# A nanobody against an NTF2-family protein from Micrococcales

A tyrosine stands on one of the target's strands, with several residues of the starting nanobody's CDR3 gathered around it. The target is a nuclear transport factor 2 family protein from Micrococcales, and the binder is a 125-residue VHH, numbered sequentially along its chain.

Target sequence: MLDSDLIARVAALEAKEEVRATIAHYNTIADEMKALDHLMDMFTDDAVVYSSSGKLAGRVAIEKFFRRAFDGGTEFNQHYVTNQVVDILPNGFARHRAYFVALQGSQGESKIILGQYDDRLVRTNQGWKFSSKVHAILGVTTPEAGWAHGFAETSPE

Starting nanobody: QVQLVETGGGLVQTGGSLRLSCKASGRTSRIAWMGWFRQAPGKERDFVAKILWRFGNTTYADSVKGRFTISRDNASNMVYLLMNNLKPEDTAVYYCAAMRPFFDDDDLDDDRIYWGQGTQVTVSS

Predicted starting complex, target first:
């Protein structure tokens, strides 16, 4: 009784840590902008990605999106994920919600990207894979412009 | 739950201009972006323009760059599409869209993008 309860509790904690590690691995691969085939292995065949470009359904659409991003001329790319909440769901599913900040640079220009994740993952024999990924970019700014603009009573003049 | 209502469509001659408006209502405090898509009869819905809500960053489809301008009014939750130098190939139903990324009730909903009912734009030769 007590040993089986402890085993179940440890398994649940391990599952949450595995999901967080999957997100970290995803961002490491995506930030390197080289191993597209490894990035695509992190998605199920029928996965969906929601981005600022709309809904990307299935591996062909998702691969095209990442290939365009990898070939887009970014020289420095790092995503930092914070405020992570992982929910382990029935039948081998999980939900991951987080904020992210991405730092990007090219040609001496620096960008700060503010965004959010709200992801669905499924457990497979190869680990956790995304079945749905919300990549919501809320805004892009620069260190010079900062982030204190554009949210209070702004009106196009 | 975000409701989008478009206005400003109509009939216009080639080379003319129109301004579309979209009002967002409901749970608008966490919109990530708003934008415009269009659909000609028998064709898929195509991206036209979007604006990121936090800082007003804009993106345009290549076919409309330099002719169309997206803008917003955060206070009124309005998005506008100014369409100049219109061509017959711009004829379509134009849909306002919004993405709300992060909320409690939407984890059961497969689509995270809200759509308006659409407004017809017809560009005559």
């Amino acid at each position: 009784m007590l040993d089986s309860d402890l085993i179940a509790r440890v398994a649940a904690l391990e599952a949450k840590e595995e999901v967080r590690a999957t997100i970290a691995h995803y961002n490491t691969i995506a930030d390197e902008m080289k191993a597209l085939d490894h990035l695509m292995d992190m998605f199920t065949d029928d996965a969906v990605v929601y981005s600022s470009s709309g809904k990307l359904a299935g591996r062909v659409a998702i691969e095209k999106f990442f290939r365009r991003a990898f070939d887009g001329g970014t020289e420095f790319n790092q995503h930092y994920v914070t405020n992570q909440v992982v929910d382990i769901l029935p039948n081998g599913f999980a939900r991951h919600r987080a904020y992210f900040v991405a730092l990007q640079g090219s040609q001496g220009e620096s960008k700060i990207i503010l965004g959010q994740y709200d992801d669905r993952l499924v457990r497979t024999n190869q680990g956790w894979k995304f079945s749905s990924k919300v990549h919501a970019i809320l805004g892009v700014t620069t260190p010079e412009a900062g982030w204190a603009h554009g949210f209070a009573e702004t009106s196009p003049e | 739950q975000v409701q989008l209502v478009e206005t400003g469509g109509g009939l216009v001659q080639t080379g003319g201009s129109l301004r579309l408006s979209c009002k967002a209502s409901g749970r608008t405090s966490r919109i990530a972006w708003m934008g415009w898509f269009r659909q000609a009869p028998g064709k898929e819905r195509d991206f036209v323009a979007k604006i990121l809500w936090r800082f007003g960053n804009t993106t345009y489809a290549d076919s409309v760059k330099g002719r169309f301008t997206i803008s917003r009014d955060n206070a009124s939750n309005m998005v506008y599409l100014l369409m100049n130098n219109l061509k017959p190939e711009d004829t379509a139903v134009y849909y306002c869209a919004a993405m709300r990324p992060f909320f409690d009730d939407d984890d059961l909903d497969d689509d995270r993008i809200y759509w308006g009912q659409g407004t017809q734009v017809t560009v005559s030769s």

That tyrosine is the target's Y50, and it leads into a loop running from S51 to G54. The binder's CDR3 also lies across the target's V134 and A136 and reaches a charged patch of R95, D118 and R120. CDR2 follows the target strand from L138 to T141, beside a helical region bearing W147 and F151.

All structures and outcomes here are computed predictions, not laboratory measurements. Each trial applies one or more swaps, chosen by a script, to the incumbent, meaning the best design so far, and is judged against it.

## CDR3 at the charged patch

Trial 1, F103→V, makes predicted binding stronger. Both residues hydrogen-bond to the target's R95 through their backbone, so the aromatic ring appears dispensable. The binder's R112 also ceases to sit near the target's R120, and relief of that like-charge pairing may explain the gain. V103 is carried forward.

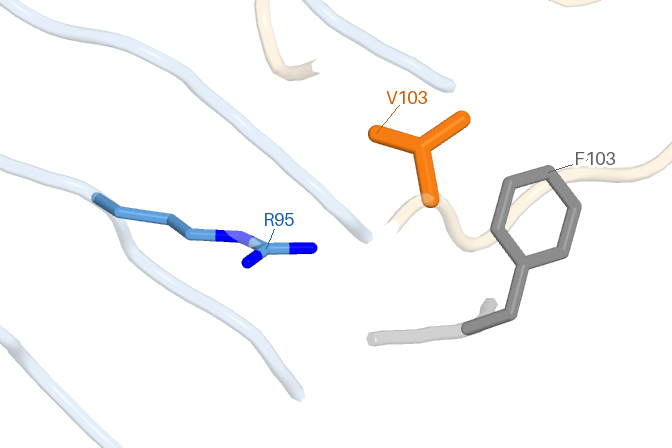
F103→V beside the target's R95, with the old side chain in gray, the new one in orange and target residues in blue. The close-ups each come from a single predicted structure, whose polar contacts are dashed; some don't hold up in repeat predictions, and the text doesn't count them.

## CDR2 along the target strand

With N57→T/L108→I in place in trial 2, predicted binding falls. T57 keeps the asparagine's hydrogen bond to the target's V140 backbone, but neither it nor the binder's F55 now rests against V140. In CDR3, I108 touches the target's R120 as well as R95. Looser packing around V140 is a plausible cost, though this trial cannot separate the swaps.

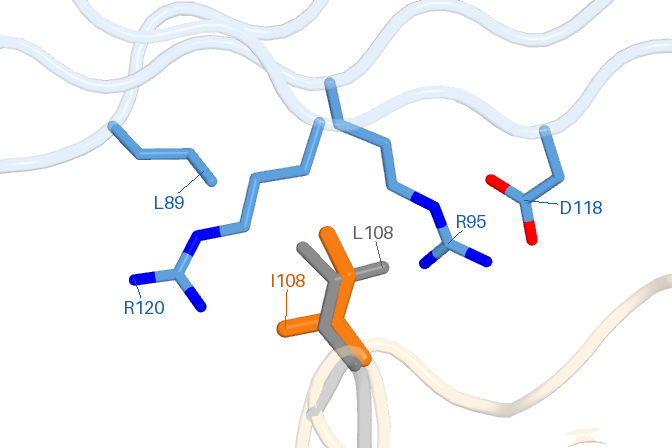
L108→I near the target's L89, R95, D118 and R120.

In trial 3, modelled binding after N57→I/D104→N deteriorates sharply. Isoleucine lies against the target's G139, V140 and F151, but its side chain cannot hydrogen-bond to V140. The backbone bond between the binder's R54 and the target's L138 also disappears, while position 104 only grazes the target's R95 in either form. The contacts suggest that CDR2 loses its alignment with the strand, although the removed charge may contribute.

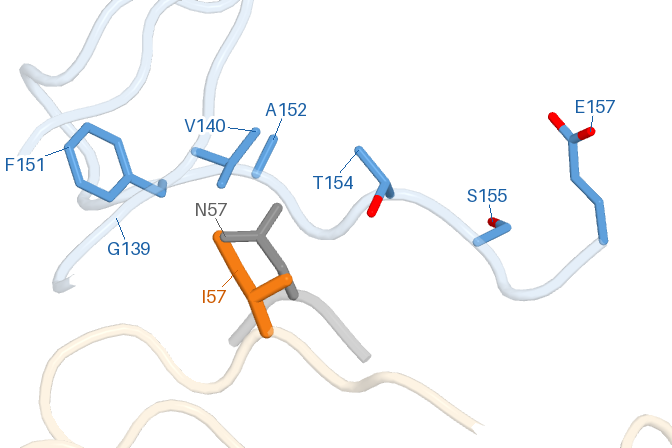
N57→I with the target's G139, V140 and F151.

Introducing L52→P in trial 4 greatly lowers the binder's predicted affinity. Leucine sits against the target's G139, whereas proline finds no lasting contact. The binder's R54 loses both its packing and its backbone bond with L138, and N57 loses its bond to V140. Proline restricts the backbone and lacks an amide hydrogen, so it probably distorts the loop that presents these neighbours.

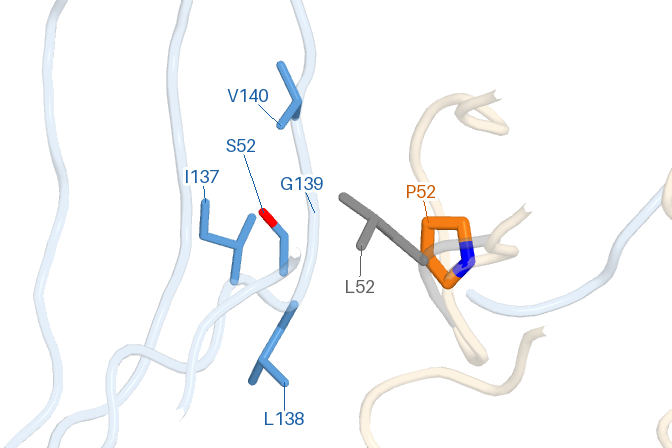
L52→P beside the target's S52 and the strand from I137 to V140.

Trial 5, F55→S/D109→E, makes computed binding weaker. The phenylalanine nestles among the target's L114, G139, V140, T141, W147 and H149. Serine reaches only G139 and F151, and the binder's R54 again loses its backbone bond to L138. Since E109 preserves the salt bridge to the target's R120, the vacated pocket is the likelier cause, though neither swap is tested alone.

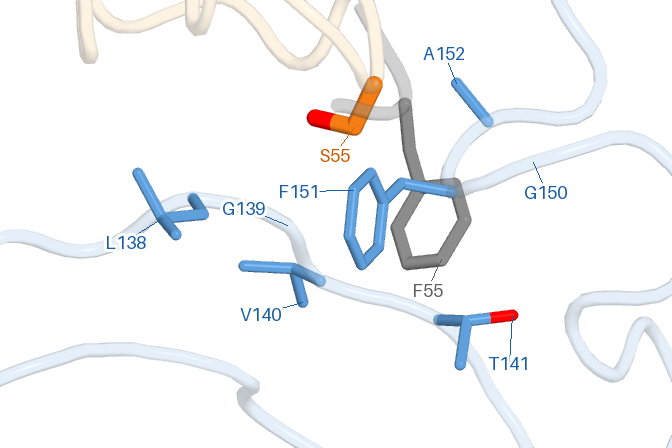
F55→S among the target's L138 to T141 and G150 to A152.

## Around the target's Y50 and its loop

With M99→L/D110→T in place in trial 6, predicted binding rises. Binder position 99 keeps its contact with the target's A136 and trades Y50 for V134, a hydrophobic surface that should suit leucine. Position 110 only brushes Y50 before and after.

Elsewhere, the binder's W53 forms a backbone bond with the target's L138, A32 settles against that same residue, and W33 reaches S51. The binder's D111 gives up its hydrogen bond to Y50 and its salt bridge to the target's K55. The credit cannot be divided, and both swaps join the incumbent.

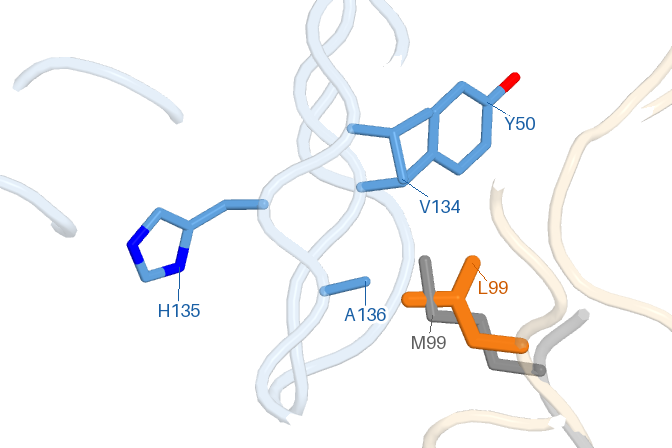
M99→L with the target's Y50, V134, H135 and A136.

In trial 7, modelled binding after K50→N improves. The binder's lysine simply leans on the target's S52, while asparagine keeps that contact and adds a hydrogen bond to its backbone. The framework residue F37 now meets the target's S53 and G54, and F47 meets S53. A shorter, neutral side chain apparently lets this target loop settle closer to the nanobody. N50 is carried forward.

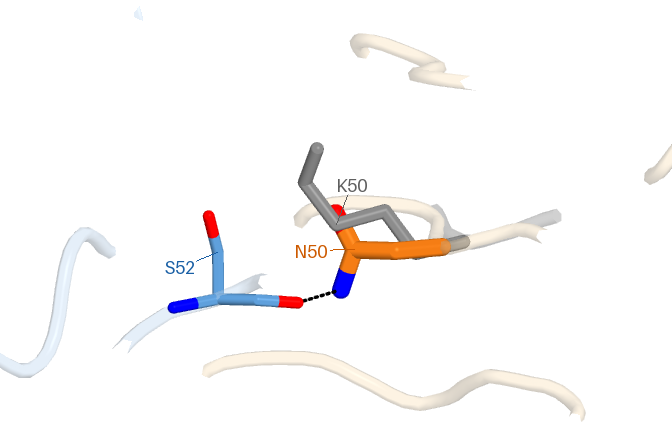
K50→N beside the target's S52.

Introducing I113→S in trial 8 lowers predicted affinity. Isoleucine covers the target's Y50, G54 and K55, but serine scarcely reaches Y50, and the binder's N50 loses its packing against S52. The binder's D111 recovers its salt bridge to K55 and L99 touches Y50, without making up the difference. This spot seems to need nonpolar bulk.

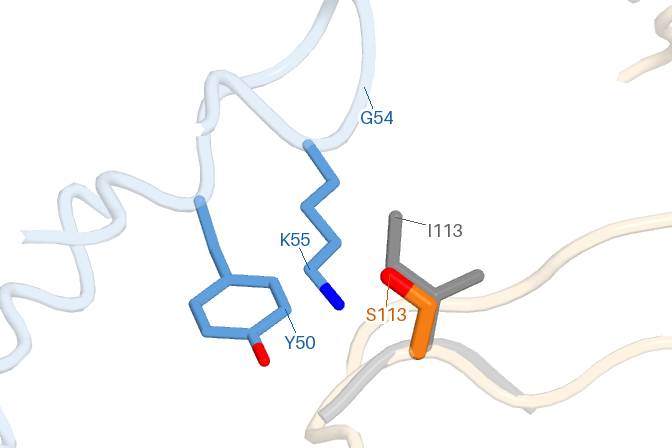
I113→S with the target's Y50, G54 and K55.

Trial 9, R112→G, makes computed binding weaker. Arginine lies along the target's Y50 and V134, bonds to Y50 through its own backbone and forms a salt bridge with D118. Glycine holds none of these contacts. The binder's L108 and D109 also let go of R95 and R120, although D111 picks up Y50. What the arginine provides appears to outweigh its awkward proximity to the target's positive R95.

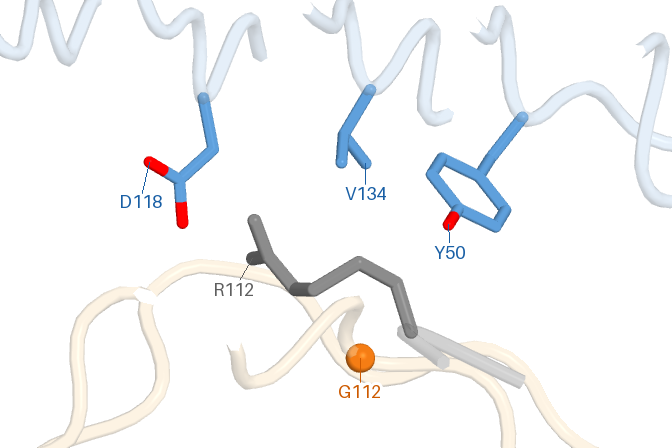
R112→G with the target's Y50, D118 and V134.

## CDR2 and its CDR3 neighbours

With R54→M in place in trial 10, predicted binding stays about level. Methionine preserves the backbone bond and packing with the target's L138, and exchanges F151 for L114. This suggests that the position works through its main chain and a long side chain, with little need for charge. The incumbent keeps R54.

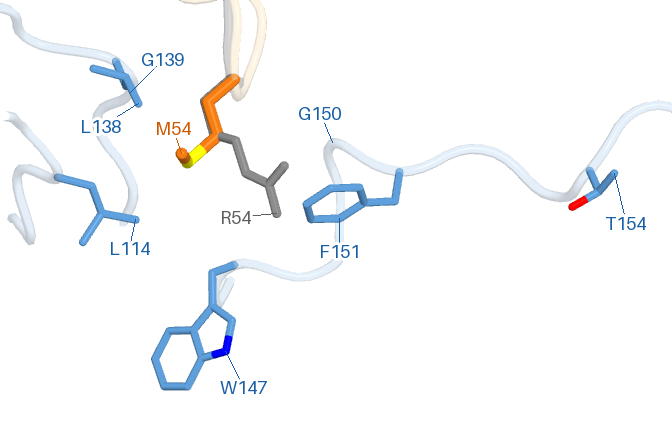
R54→M near the target's L114, L138, W147 and F151.

In trial 11, modelled binding after N57→S deteriorates. Serine makes only glancing contact with the target's V140, where asparagine both packs and hydrogen-bonds. Other contacts lapse too, including the binder's F102 backbone bond to the target's D118. This lone swap supports a reading that also fits threonine and isoleucine: of the residues tried, only asparagine supplies the bond and the packing together.

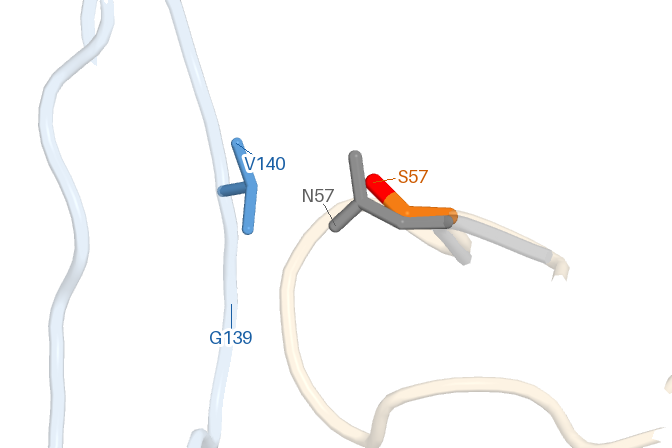
N57→S beside the target's G139 and V140.

Introducing N50→K/R112→Y in trial 12 lowers the binder's predicted affinity. Restoring lysine removes the bond to the target's S52 backbone and the framework contacts with S53 and G54, undoing what trial 7 added. Y112 still lies on the target's Y50 and V134, and it hydrogen-bonds to D118 and R120 in place of the salt bridge. The binder's D105 and D106 gain polar contacts at the charged patch. The reversion could explain the loss, so the tyrosine's own effect remains unknown.

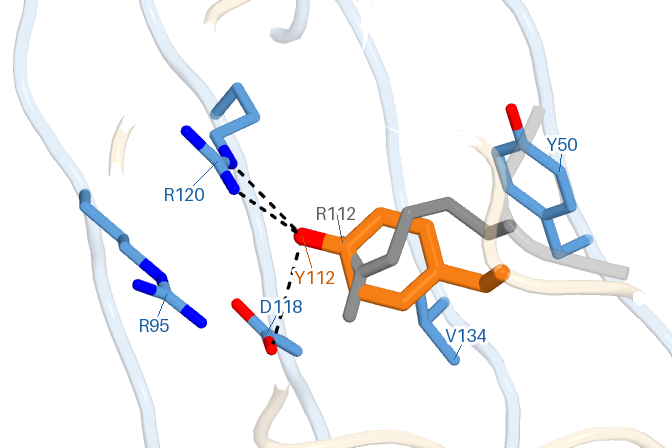
R112→Y among the target's Y50, R95, D118, R120 and V134.

Trial 13, L52→R, makes predicted binding much the same. Arginine rests on the target's I137 and L138, where leucine touches I137 and G139, and the neighbouring hydrogen bonds survive. Tolerance of so different a side chain supports the idea that proline's problem is backbone geometry. L52 stays.

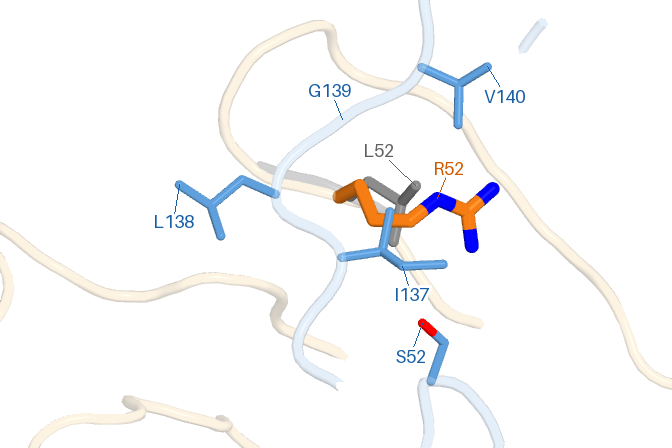
L52→R beside the target's S52 and I137 to V140.

## CDR3 across the target's strands

With W33→L/P101→T in place in trial 14, computed binding falls. In CDR1, L33 keeps the target's S52 but loses S51, while T101 touches Q116 and A136 just as proline does. The binder's N50 no longer packs against S52, and L99 shifts from the target's V134 to Y50. The loss could come from the missing indole, a more flexible CDR3, or both.

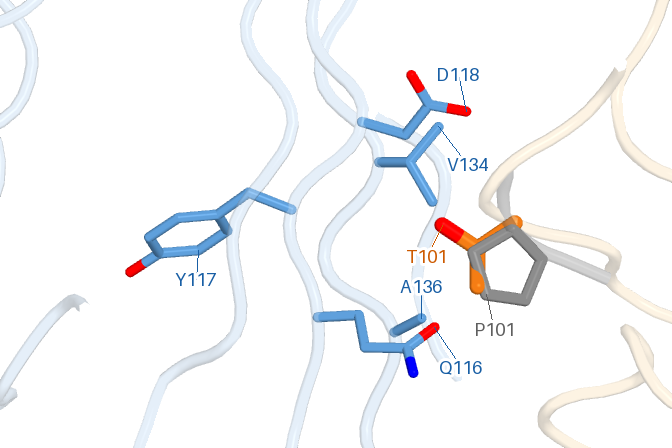
P101→T with the target's Q116, D118, V134 and A136.

In trial 15, modelled binding after D109→G remains comparable. Glycine gives up the salt bridge to the target's R120 and makes no stable contact, while the binder's N74 newly touches F151. The bridge seems to contribute little, as is common for charge pairs exposed to water. The incumbent retains D109.

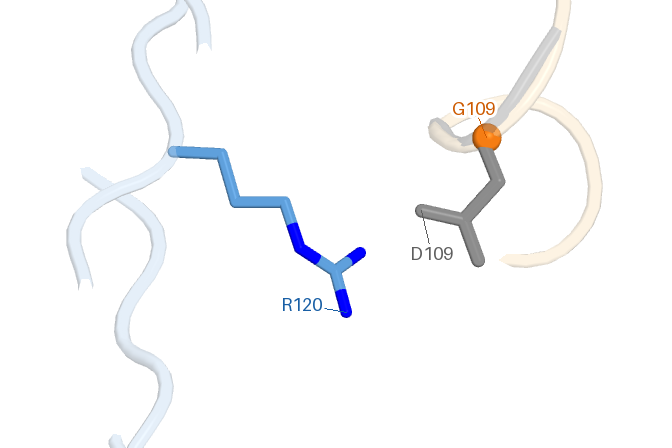
D109→G beside the target's R120.

Introducing L99→K in trial 16 greatly lowers predicted affinity. The complex no longer has a reliable modelled arrangement, so there are no new contacts to read. Leucine sits on the target's V134 and A136, and placing a charge against these nonpolar residues probably carries a heavy cost in lost hydration.

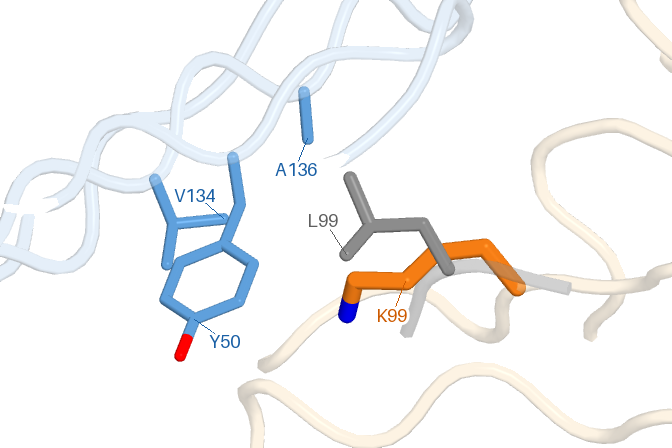
L99→K with the target's Y50, V134 and A136.

Trial 17, F55→T/L99→W, makes computed binding far weaker, and the binder shifts on the target. T55 hydrogen-bonds to the target's V140 and H149 but loses L114, T141 and W147. W99 leaves V134 and spreads toward Y50, S51 and S52, while the binder's W33 trades its packing on that loop for a hydrogen bond. An underfilled pocket and an overfilled patch are both plausible causes, and the new polar contacts do not compensate.

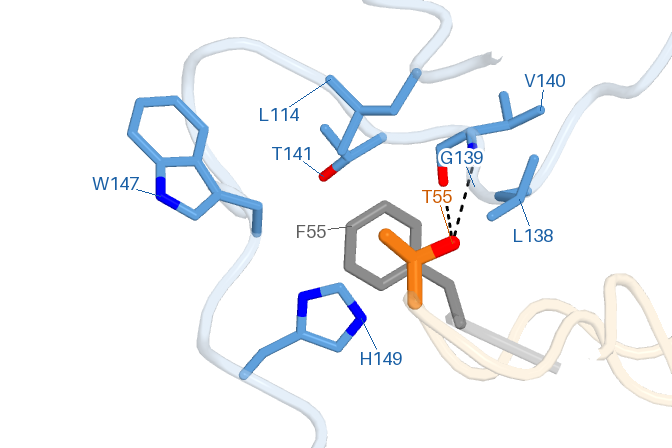
F55→T among the target's L114, L138 to T141, W147 and H149.

With L108→I in place in trial 18, predicted binding stays about level, and L108 is retained. Isoleucine keeps the contact with the target's R95 and adds R120, as it does in trial 2. That points to N57→T as the source of the earlier loss, with the caution that the incumbent has changed in between.

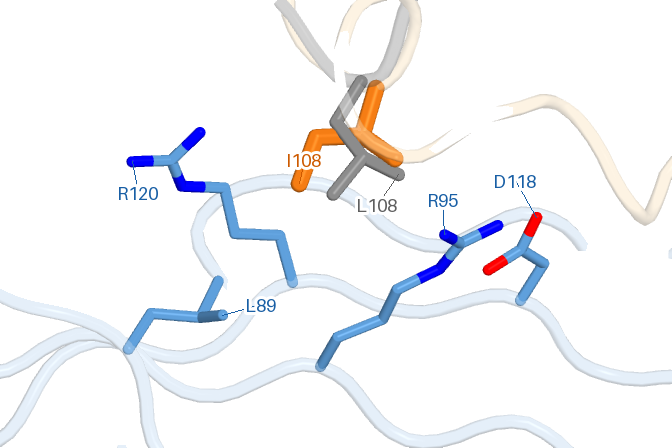
L108→I with the target's L89, R95, D118 and R120.

## The whole interface

The best design overall is the one from trial 7, carrying K50→N/M99→L/F103→V/D110→T. It is predicted to bind far better than the start, and its interface is modelled with confidence.

Final nanobody: QVQLVETGGGLVQTGGSLRLSCKASGRTSRIAWMGWFRQAPGKERDFVANILWRFGNTTYADSVKGRFTISRDNASNMVYLLMNNLKPEDTAVYYCAALRPFVDDDDLDTDRIYWGQGTQVTVSS

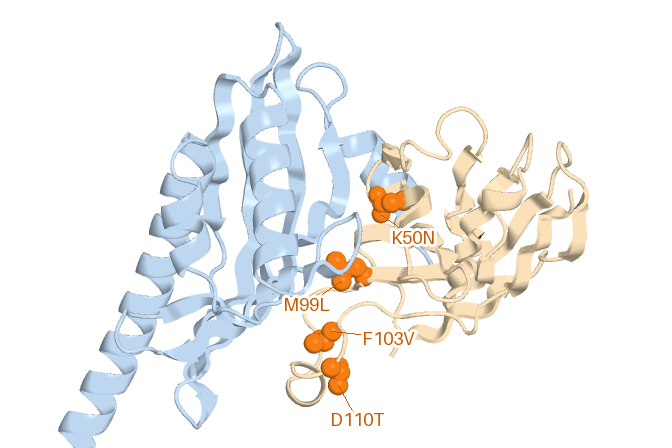
The final complex, with the target in pale blue, the binder in pale orange and side chains that differ from the start as orange spheres.

Along the target strand from L138 to V140, the predictions favor a CDR2 that keeps its hydrogen bonds. That means a backbone bond from binder position 54 and an asparagine at 57. They also favor keeping the aromatic F55 among the target's L114, T141 and W147, although it is only ever replaced alongside another swap.

At the target's S51 to G54 loop, they favor asparagine over lysine at binder position 50. Around the target's Y50, V134 and A136, they favor a medium-sized hydrophobic residue at binder position 99, nonpolar bulk at 113, and a long side chain at 112 that can reach D118, as arginine does. Valine does better than phenylalanine at 103, where the contact is through the backbone. The binder's W33 and P101 are best kept until tested separately.

Binder positions 52, 54, 108 and 109 each accept a substitution with little predicted change. The choices to avoid are proline at 52, lysine at 99, small residues at 112 or 113, and replacements for N57 that give up its bond or its packing. Salt bridges to the target's K55 and R120 appear to matter less than close packing and hydrogen bonds to its backbone.